Our target is 8-oxo-dGTP diphosphatase from Actinomycetes: MTQIVVGGAVTRGGRVLAARRLAPVPGWEFPGGKVEPGETDAQALVRELEEELGVVARVTGALPGEWPLPKPGFVLRVLLAELVPGSPEPGARDDHDALRWLTPDQLPAVDWLPQDREAAAVLADHLDPARG

We start from this antibody Fv, with each chain numbered sequentially: VH: QVQLQQSGPELEKPGASVKISCKASGYTFTGQNMNWVKQSHGKSLEWIGLIITYIDHASYNQKFRGKATLTVDKSSSTAYMDLLSLTSEDSAVYFCARRSATDPAFLYWGSGTPVTVSS VL: DIELTQSPAIMSASPGEKVTMTCSASSSYSFLHWYQQKSGTSPKRWIYDTSKLESGVPGRFSGSGSGNSYSLTISSVEAEDDATYYCQQKLDSVRTFGSGTKVEIK

Modelled complex:
Amino acid sequence: MTQIVVGGAVTRGGRVLAARRLAPVPGWEFPGGKVEPGETDAQALVRELEEELGVVARVTGALPGEWPLPKPGFVLRVLLAELVPGSPEPGARDDHDALRWLTPDQLPAVDWLPQDREAAAVLADHLDPARG
Amino acid sequence: QVQLQQSGPELEKPGASVKISCKASGYTFTGQNMNWVKQSHGKSLEWIGLIITYIDHASYNQKFRGKATLTVDKSSSTAYMDLLSLTSEDSAVYFCARRSATDPAFLYWGSGTPVTVSS
Amino acid sequence: DIELTQSPAIMSASPGEKVTMTCSASSSYSFLHWYQQKSGTSPKRWIYDTSKLESGVPGRFSGSGSGNSYSLTISSVEAEDDATYYCQQKLDSVRTFGSGTKVEIK
Repeated sequence: MTQIVVGGAVTRGGRVLAARRLAPVPGWEFPGGKVEPGETDAQALVRELEEELGVVARVTGALPGEWPLPKPGFVLRVLLAELVPGSPEPGARDDHDALRWLTPDQLPAVDWLPQDREAAAVLADHLDPARG
Repeated sequence: QVQLQQSGPELEKPGASVKISCKASGYTFTGQNMNWVKQSHGKSLEWIGLIITYIDHASYNQKFRGKATLTVDKSSSTAYMDLLSLTSEDSAVYFCARRSATDPAFLYWGSGTPVTVSS
Repeated sequence: DIELTQSPAIMSASPGEKVTMTCSASSSYSFLHWYQQKSGTSPKRWIYDTSKLESGVPGRFSGSGSGNSYSLTISSVEAEDDATYYCQQKLDSVRTFGSGTKVEIK
């Protein structure tokens, strides 16, 4: 039995939003959460981004692949998303204490959680014009 | 300038359904989610859920799953709540509410829609 | 579920007295918000993010707290403060309200 967790690579102006979690293990992540029964990955991400950051987002795509999470039977998928016109600004309130808007070149510069680091590398390759 | 205009009082019989509305103005409707709150007997406040207006997707307090259904009509900037299979426990004032642009606390509230279920 | 315990449920005060009410969360840590509601009206955001006063709220109001325990204080009550005050927190997508503290001004 596999539980899908979705993370959001929220883009704006050529930058990607990263959020720092303090618990249970400190580190930077793509914000998101579990897909609930009856939800698509996109619906779950939009719901979780509202819950965690207070924003209204739309999904624009998905990164290829999925990554094991430390909890057995859990995997991460990462979707691309954008804030819709009129959305509130992202706020770090519940699980997160910091937010950063990173250029693709800056993605390696943060201390990602292990699975998010792998996804961030895939994202950086997708955003690099020299690689297509 | 933000206004949330709710539909008027409802009087219904047990077992009926009711649909109440919240017409929003003064902001980009699809850029903000709409919350619904129940207030019984002028005391208890209970969050029912929210509707993500851009994608018409609701997230519910589990207590209200199967009781309430949240929808939107984007073209009229109106949020709706349907209450199903009414009982006397559903008699309450129902508010729509919206957070501010910067903080999650509910800054904007509709005037409330009283629903009375009489036997 | 998150449970918010407000205390006291009802209090009376004379104009000029200091009033303090509390809100305790049973299992979570988050910013806490306060709403004022007068009979027959909609709730009004009063104090948000634990200690920030909404525009137009008199300076005699203050909010404080952290972790599981939060307070709303009125340093010198006035007749217009006669209302019910509700705390509210969000955790795990659930917005939970306290049961309210009714302040009656004599």

All the structures and binding outcomes here are computed predictions, not measurements.

## Candidate 1

We begin with heavy R99->V + light S93->N. The arginine hydrogen-bonds to the backbone of target G54 and rests against P88, while the serine hydrogen-bonds to target E51.

If we introduce this pair, binding is predicted to weaken sharply. No reliable pose emerges, and we cannot divide the blame between the two mutations.

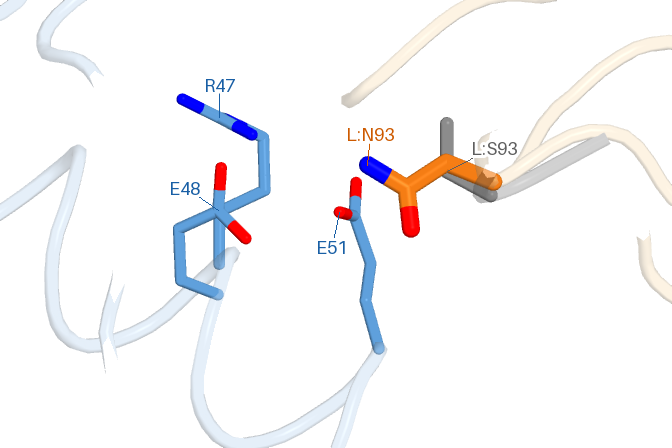
Light S93->N on the earlier pose, with the old side chain gray, the new one orange, and target R47, E48 and E51 blue. Only one of the repeated predictions is pictured each time, with dashes for its possible hydrogen bonds; only those that persist from model to model count as bonds in the text.

## Candidate 2

Heavy T53->P changes a CDR-H2 residue that has no lasting contact with the target.

For predicted binding, this is harmful. The pose is uncertain, so contacts offer no explanation, but proline may distort a loop whose neighboring residues do touch the target.

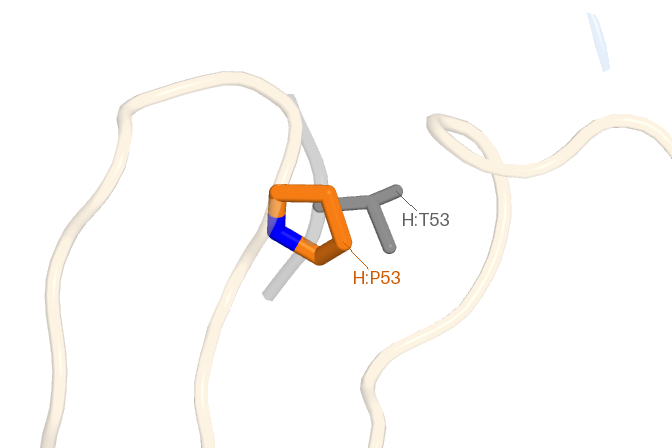
Heavy T53->P, with no target residue near enough to draw.

## Candidate 3

Now take heavy Y54->M + heavy R99->D + heavy A101->I + light S93->R. On the target, the tyrosine touches R58 and V84, the original arginine meets G54 and P88, the alanine grazes P88 and E89, and the serine bonds to E51.

This variant's predicted affinity sinks far below the running best, with no dependable pose. An aspartate near target E50 could be repelled, though any of the four mutations may contribute.

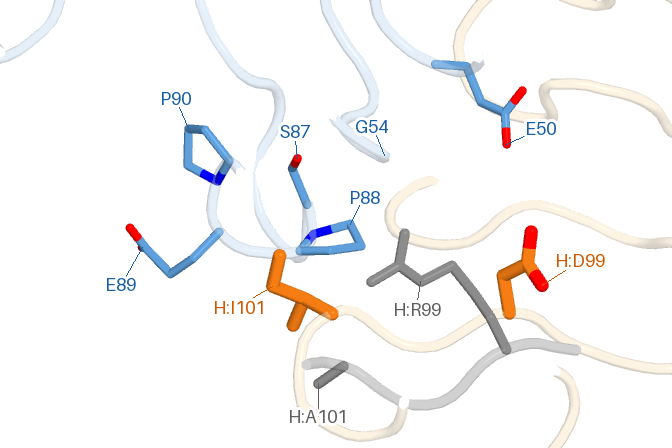
Heavy A101->I + heavy R99->D on the earlier pose, near target E50, G54, P88 and E89.

## Candidate 4

Heavy N33->D + light R95->N replaces an asparagine that brushes target E50 and V56, and an arginine that forms a salt bridge with E50.

Here, modeled binding worsens greatly. We have no trustworthy pose, but both mutations make the binder more negative beside a target glutamate, which is a plausible cause.

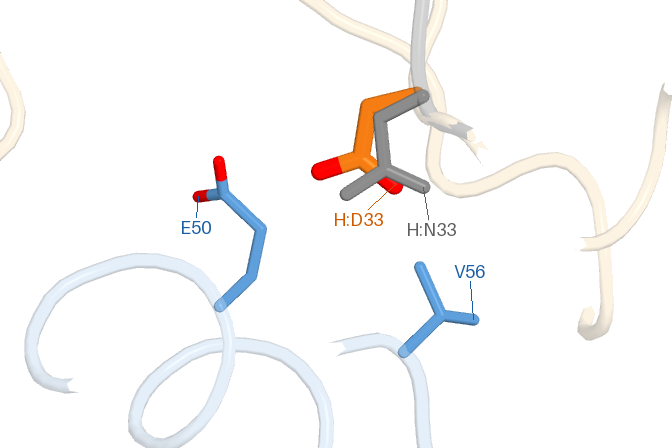
Heavy N33->D beside target E50 and V56.

## Candidate 5

Heavy G31->L adds a side chain in CDR-H1, where glycine only skims target V56 and the loop from V84 to P88.

Predicted affinity turns out higher, and this becomes the running best. Leucine settles against target V56 and G86, probably burying nonpolar surface that glycine leaves open. The neighbors adjust too: heavy N33 gains a hydrogen bond to target E50, heavy Y54 trades target R58 for V56, and heavy Q32 releases target G86 and P88.

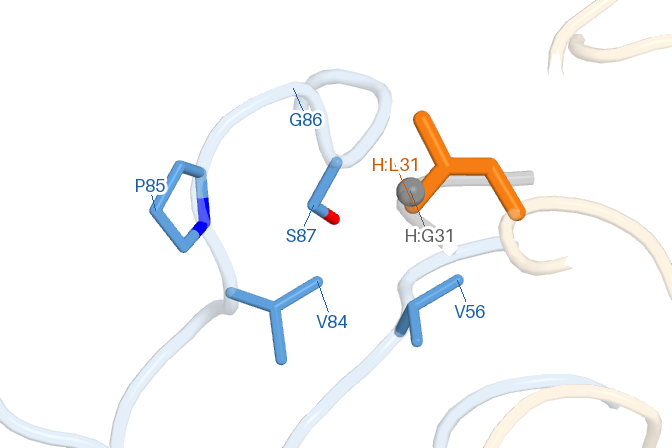
Heavy G31->L with target V56 and the loop from V84 to S87.

## Candidate 6

Next comes heavy P104->N + light K90->R. The CDR-H3 proline leans on target R93, and the CDR-L3 lysine now only just reaches target E51 and D94.

If we make both mutations, binding is expected to improve, so we carry them forward. The asparagine hydrogen-bonds to target R93 and D94, and the arginine forms salt bridges with target E51, D94 and D95. Target R93 also picks up light F31 and the backbones of heavy A101 and D103. Better polar pairing may explain the gain, but neither mutation is tested alone.

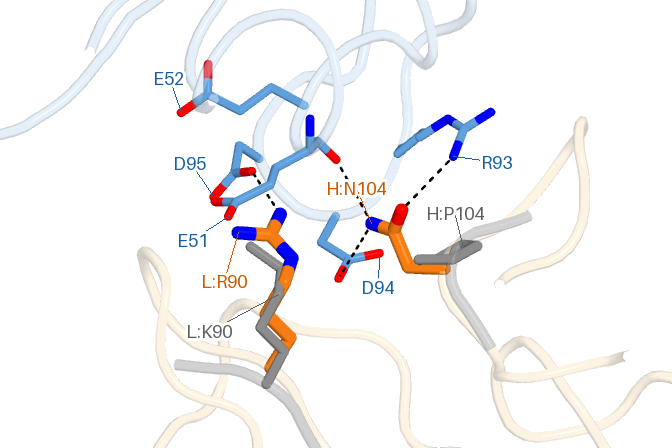
Light K90->R + heavy P104->N among target E51, R93, D94 and D95.

## Candidate 7

Light F31->K replaces a CDR-L1 ring that lies against target R93 and D94.

For predicted binding, this is inconsequential, and we keep phenylalanine. Lysine hardly touches either residue, suggesting that the ring's packing contributes little.

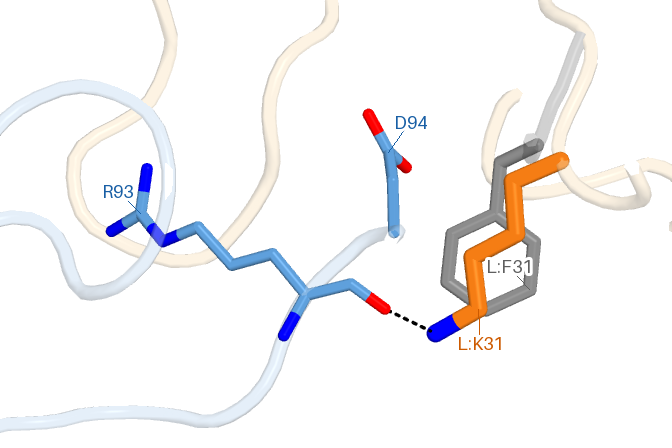
Light F31->K beside target R93 and D94.

## Candidate 8

Consider heavy R99->Q on its own. This CDR-H3 arginine now lies against target E50 and forms a salt bridge with it, while sitting near the like charge of target R93.

The variant's computed affinity falls far below the running best. Glutamine loses E50 and merely grazes R93. The salt bridge is apparently worth much more than any relief from repulsion.

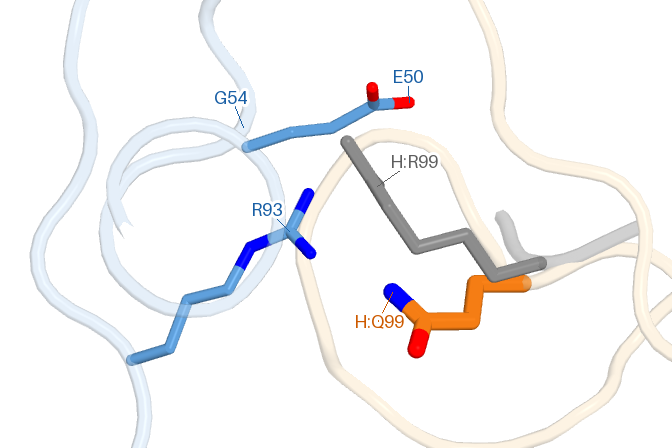
Heavy R99->Q with target E50, G54 and R93.

## Candidate 9

Here we have heavy N33->S + heavy A101->E + heavy D103->S + light R90->K. The asparagine bonds to target E50, the alanine and aspartate backbones bond to target R93, and the arginine pairs with target E51, D94 and D95.

The predicted consequence is that binding improves, giving us a new running best. Heavy S33 keeps the bond to target E50, and heavy E101 keeps its backbone bond while adding contact with target P88. Heavy S103 and light K90 make only glancing contacts. Elsewhere, heavy R99 regains the backbone of target G54, and target D94 bonds to the light F31 backbone instead of heavy N104.

We cannot credit any one mutation, but notice that the light R90 salt bridges seem dispensable in this setting.

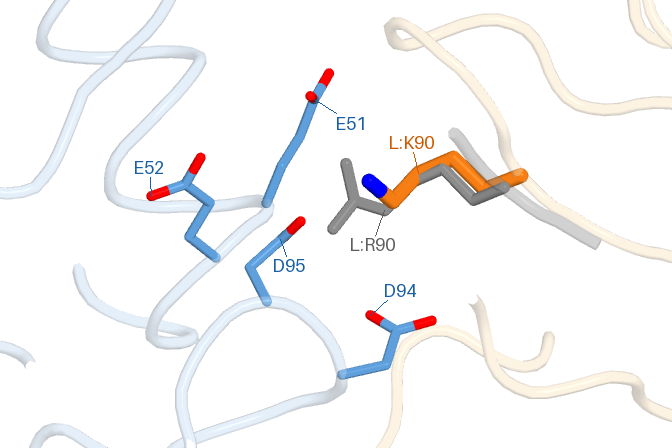
Light R90->K near target E51, E52, D94 and D95.

## Candidate 10

On the heavy chain, we now try L31->S + S33->N + H57->Y + N104->R. Going in, the leucine touches target V56 and G86, and the serine bonds to target E50. The histidine meets target E39 and Q43, and the asparagine bonds to the backbone of target E51.

Modeled affinity turns out much lower, and the pose shifts. Heavy Y57 adds contact with target R47, and heavy R104 gains a salt bridge to target D94. But heavy S31 loses target V56, and heavy N33 and R99 no longer bond to target E50. Those losses probably outweigh the additions.

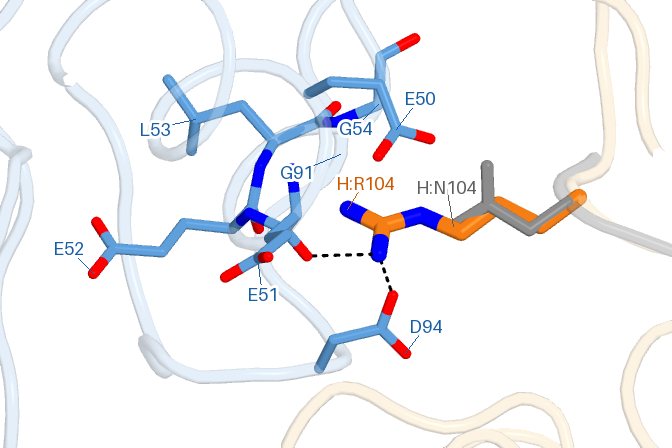
Heavy N104->R near target E51, E52 and D94, with the old binder laid onto the new pose.

## Candidate 11

Heavy N104->I changes that same asparagine, with its hydrogen bond to the backbone of target E51.

If we introduce isoleucine, binding is predicted to stay about the same, so asparagine remains. Isoleucine rests against E51, while heavy R99 moves its hydrogen bond from the backbone of target G54 to that of E50. Packing may make up for the lost polar contact.

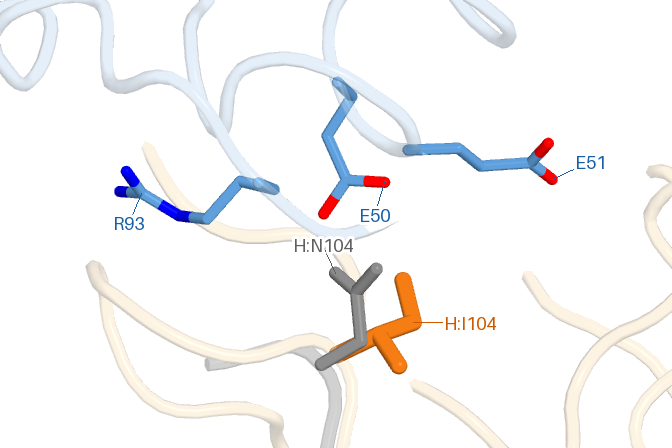
Heavy N104->I with target E50, E51 and R93.

## Candidate 12

Light S93->G replaces a CDR-L3 serine that now hydrogen-bonds to target R47, E48 and E51.

For modeled binding, this makes little difference, and we keep serine. Glycine has no stable contact, but heavy N104 gains target R93 and light K90 pairs with target E51. Perhaps these compensate, or perhaps the serine's bonds are little better than bonds to water.

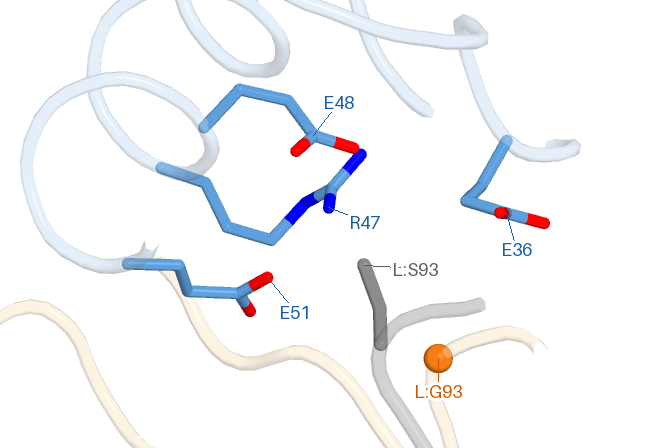
Light S93->G near target E36, R47, E48 and E51.

## Candidate 13

Now consider heavy T30->A + heavy R99->F + light S30->A + light S93->I. Heavy T30 and light S30 brush target V56 and D94, respectively. The arginine holds target E50 and G54, and light S93 bonds to target R47, E48 and E51.

This variant's expected affinity drops far below the running best. The binder adopts a different pose, with phenylalanine against target P88 and isoleucine against target L53, G54 and G91 through R93. The mutations are confounded, but losing the arginine is the likeliest cause, since every candidate that replaces it fares badly.

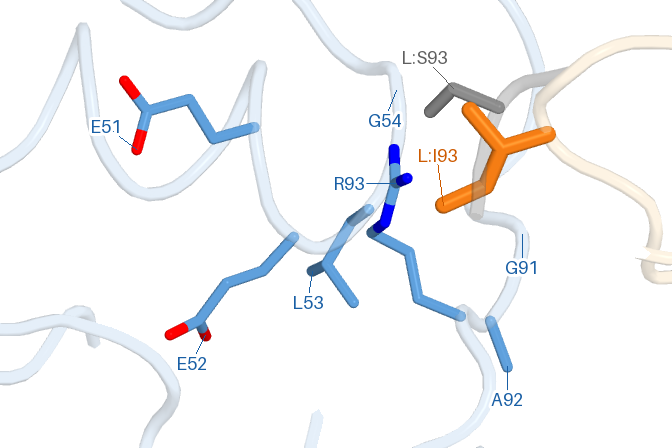
Light S93->I near target L53, G54, G91, A92 and R93, with the old binder laid onto the new pose.

## Candidate 14

Heavy L31->M swaps the leucine on target V56 and G86 for a more flexible side chain.

In this case predicted binding holds, and leucine stays. Methionine keeps both contacts and also reaches target V84 and P88, while hydrogen bonds to target G54 and D94 disappear elsewhere. Either hydrophobic residue seems to cover this patch adequately.

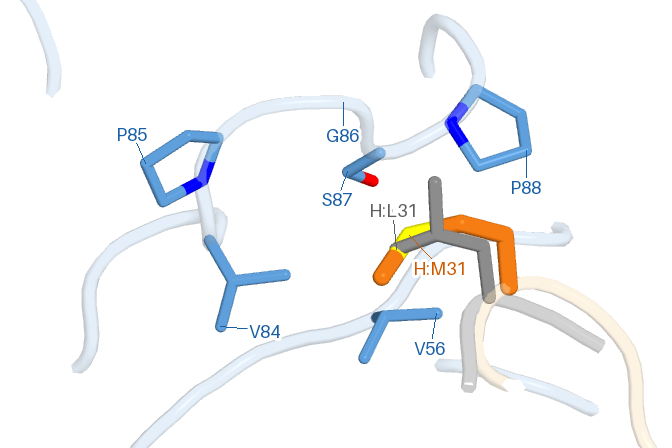
Heavy L31->M with target V56, V84, G86 and P88.

## Candidate 15

Heavy I52->W enlarges a CDR-H2 residue that sits against target R47 and E50.

Predicted affinity turns out far lower. Tryptophan keeps those contacts, reaches target E51 and hydrogen-bonds to E50. However, heavy R99 loses its packing against target E50 and its bond to G54, so the bulky ring may be crowding a more valuable interaction.

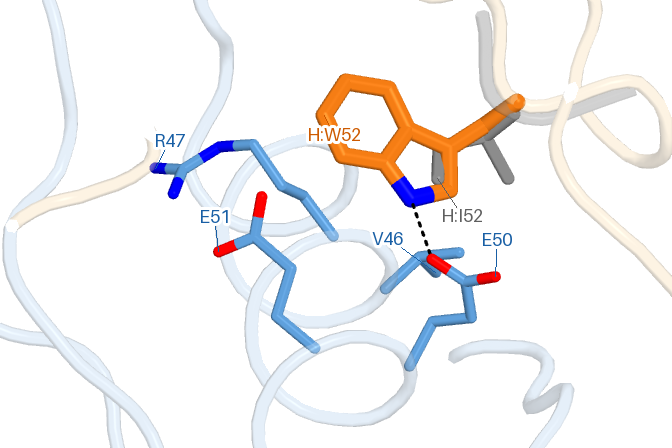
Heavy I52->W among target V46, R47, E50 and E51.

## What this target wants

The best design overall is candidate 9, predicted to bind far better than the start. It carries heavy G31->L + N33->S + A101->E + D103->S + P104->N, and its light chain is back to the original.

Here is its sequence: VH: QVQLQQSGPELEKPGASVKISCKASGYTFTLQSMNWVKQSHGKSLEWIGLIITYIDHASYNQKFRGKATLTVDKSSSTAYMDLLSLTSEDSAVYFCARRSETSNAFLYWGSGTPVTVSS VL: DIELTQSPAIMSASPGEKVTMTCSASSSYSFLHWYQQKSGTSPKRWIYDTSKLESGVPGRFSGSGSGNSYSLTISSVEAEDDATYYCQQKLDSVRTFGSGTKVEIK

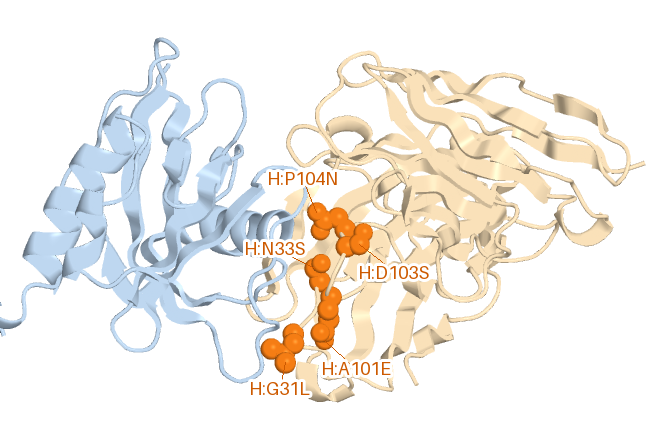
The final complex, with the target pale blue, the binder pale orange and the side chains that differ from the start as orange spheres.

Above all, the predictions favor arginine at heavy 99, engaging target E50 and the G54 backbone. They also favor a hydrophobic side chain such as leucine or methionine at heavy 31, against target V56 and G86, and isoleucine over bulky tryptophan at heavy 52. A neutral hydrogen-bond donor at heavy 33 and a positive charge at light 95 appear to suit target E50 and E51, although that evidence comes from combined mutations.

Light 31, light 93 and heavy 104 each tolerate a quite different residue. What the predictions disfavor is replacing heavy R99, putting proline at heavy 53 and, probably, adding negative charge beside target E50. Extra contacts seem a poor trade when they cost the arginine its grip on that glutamate.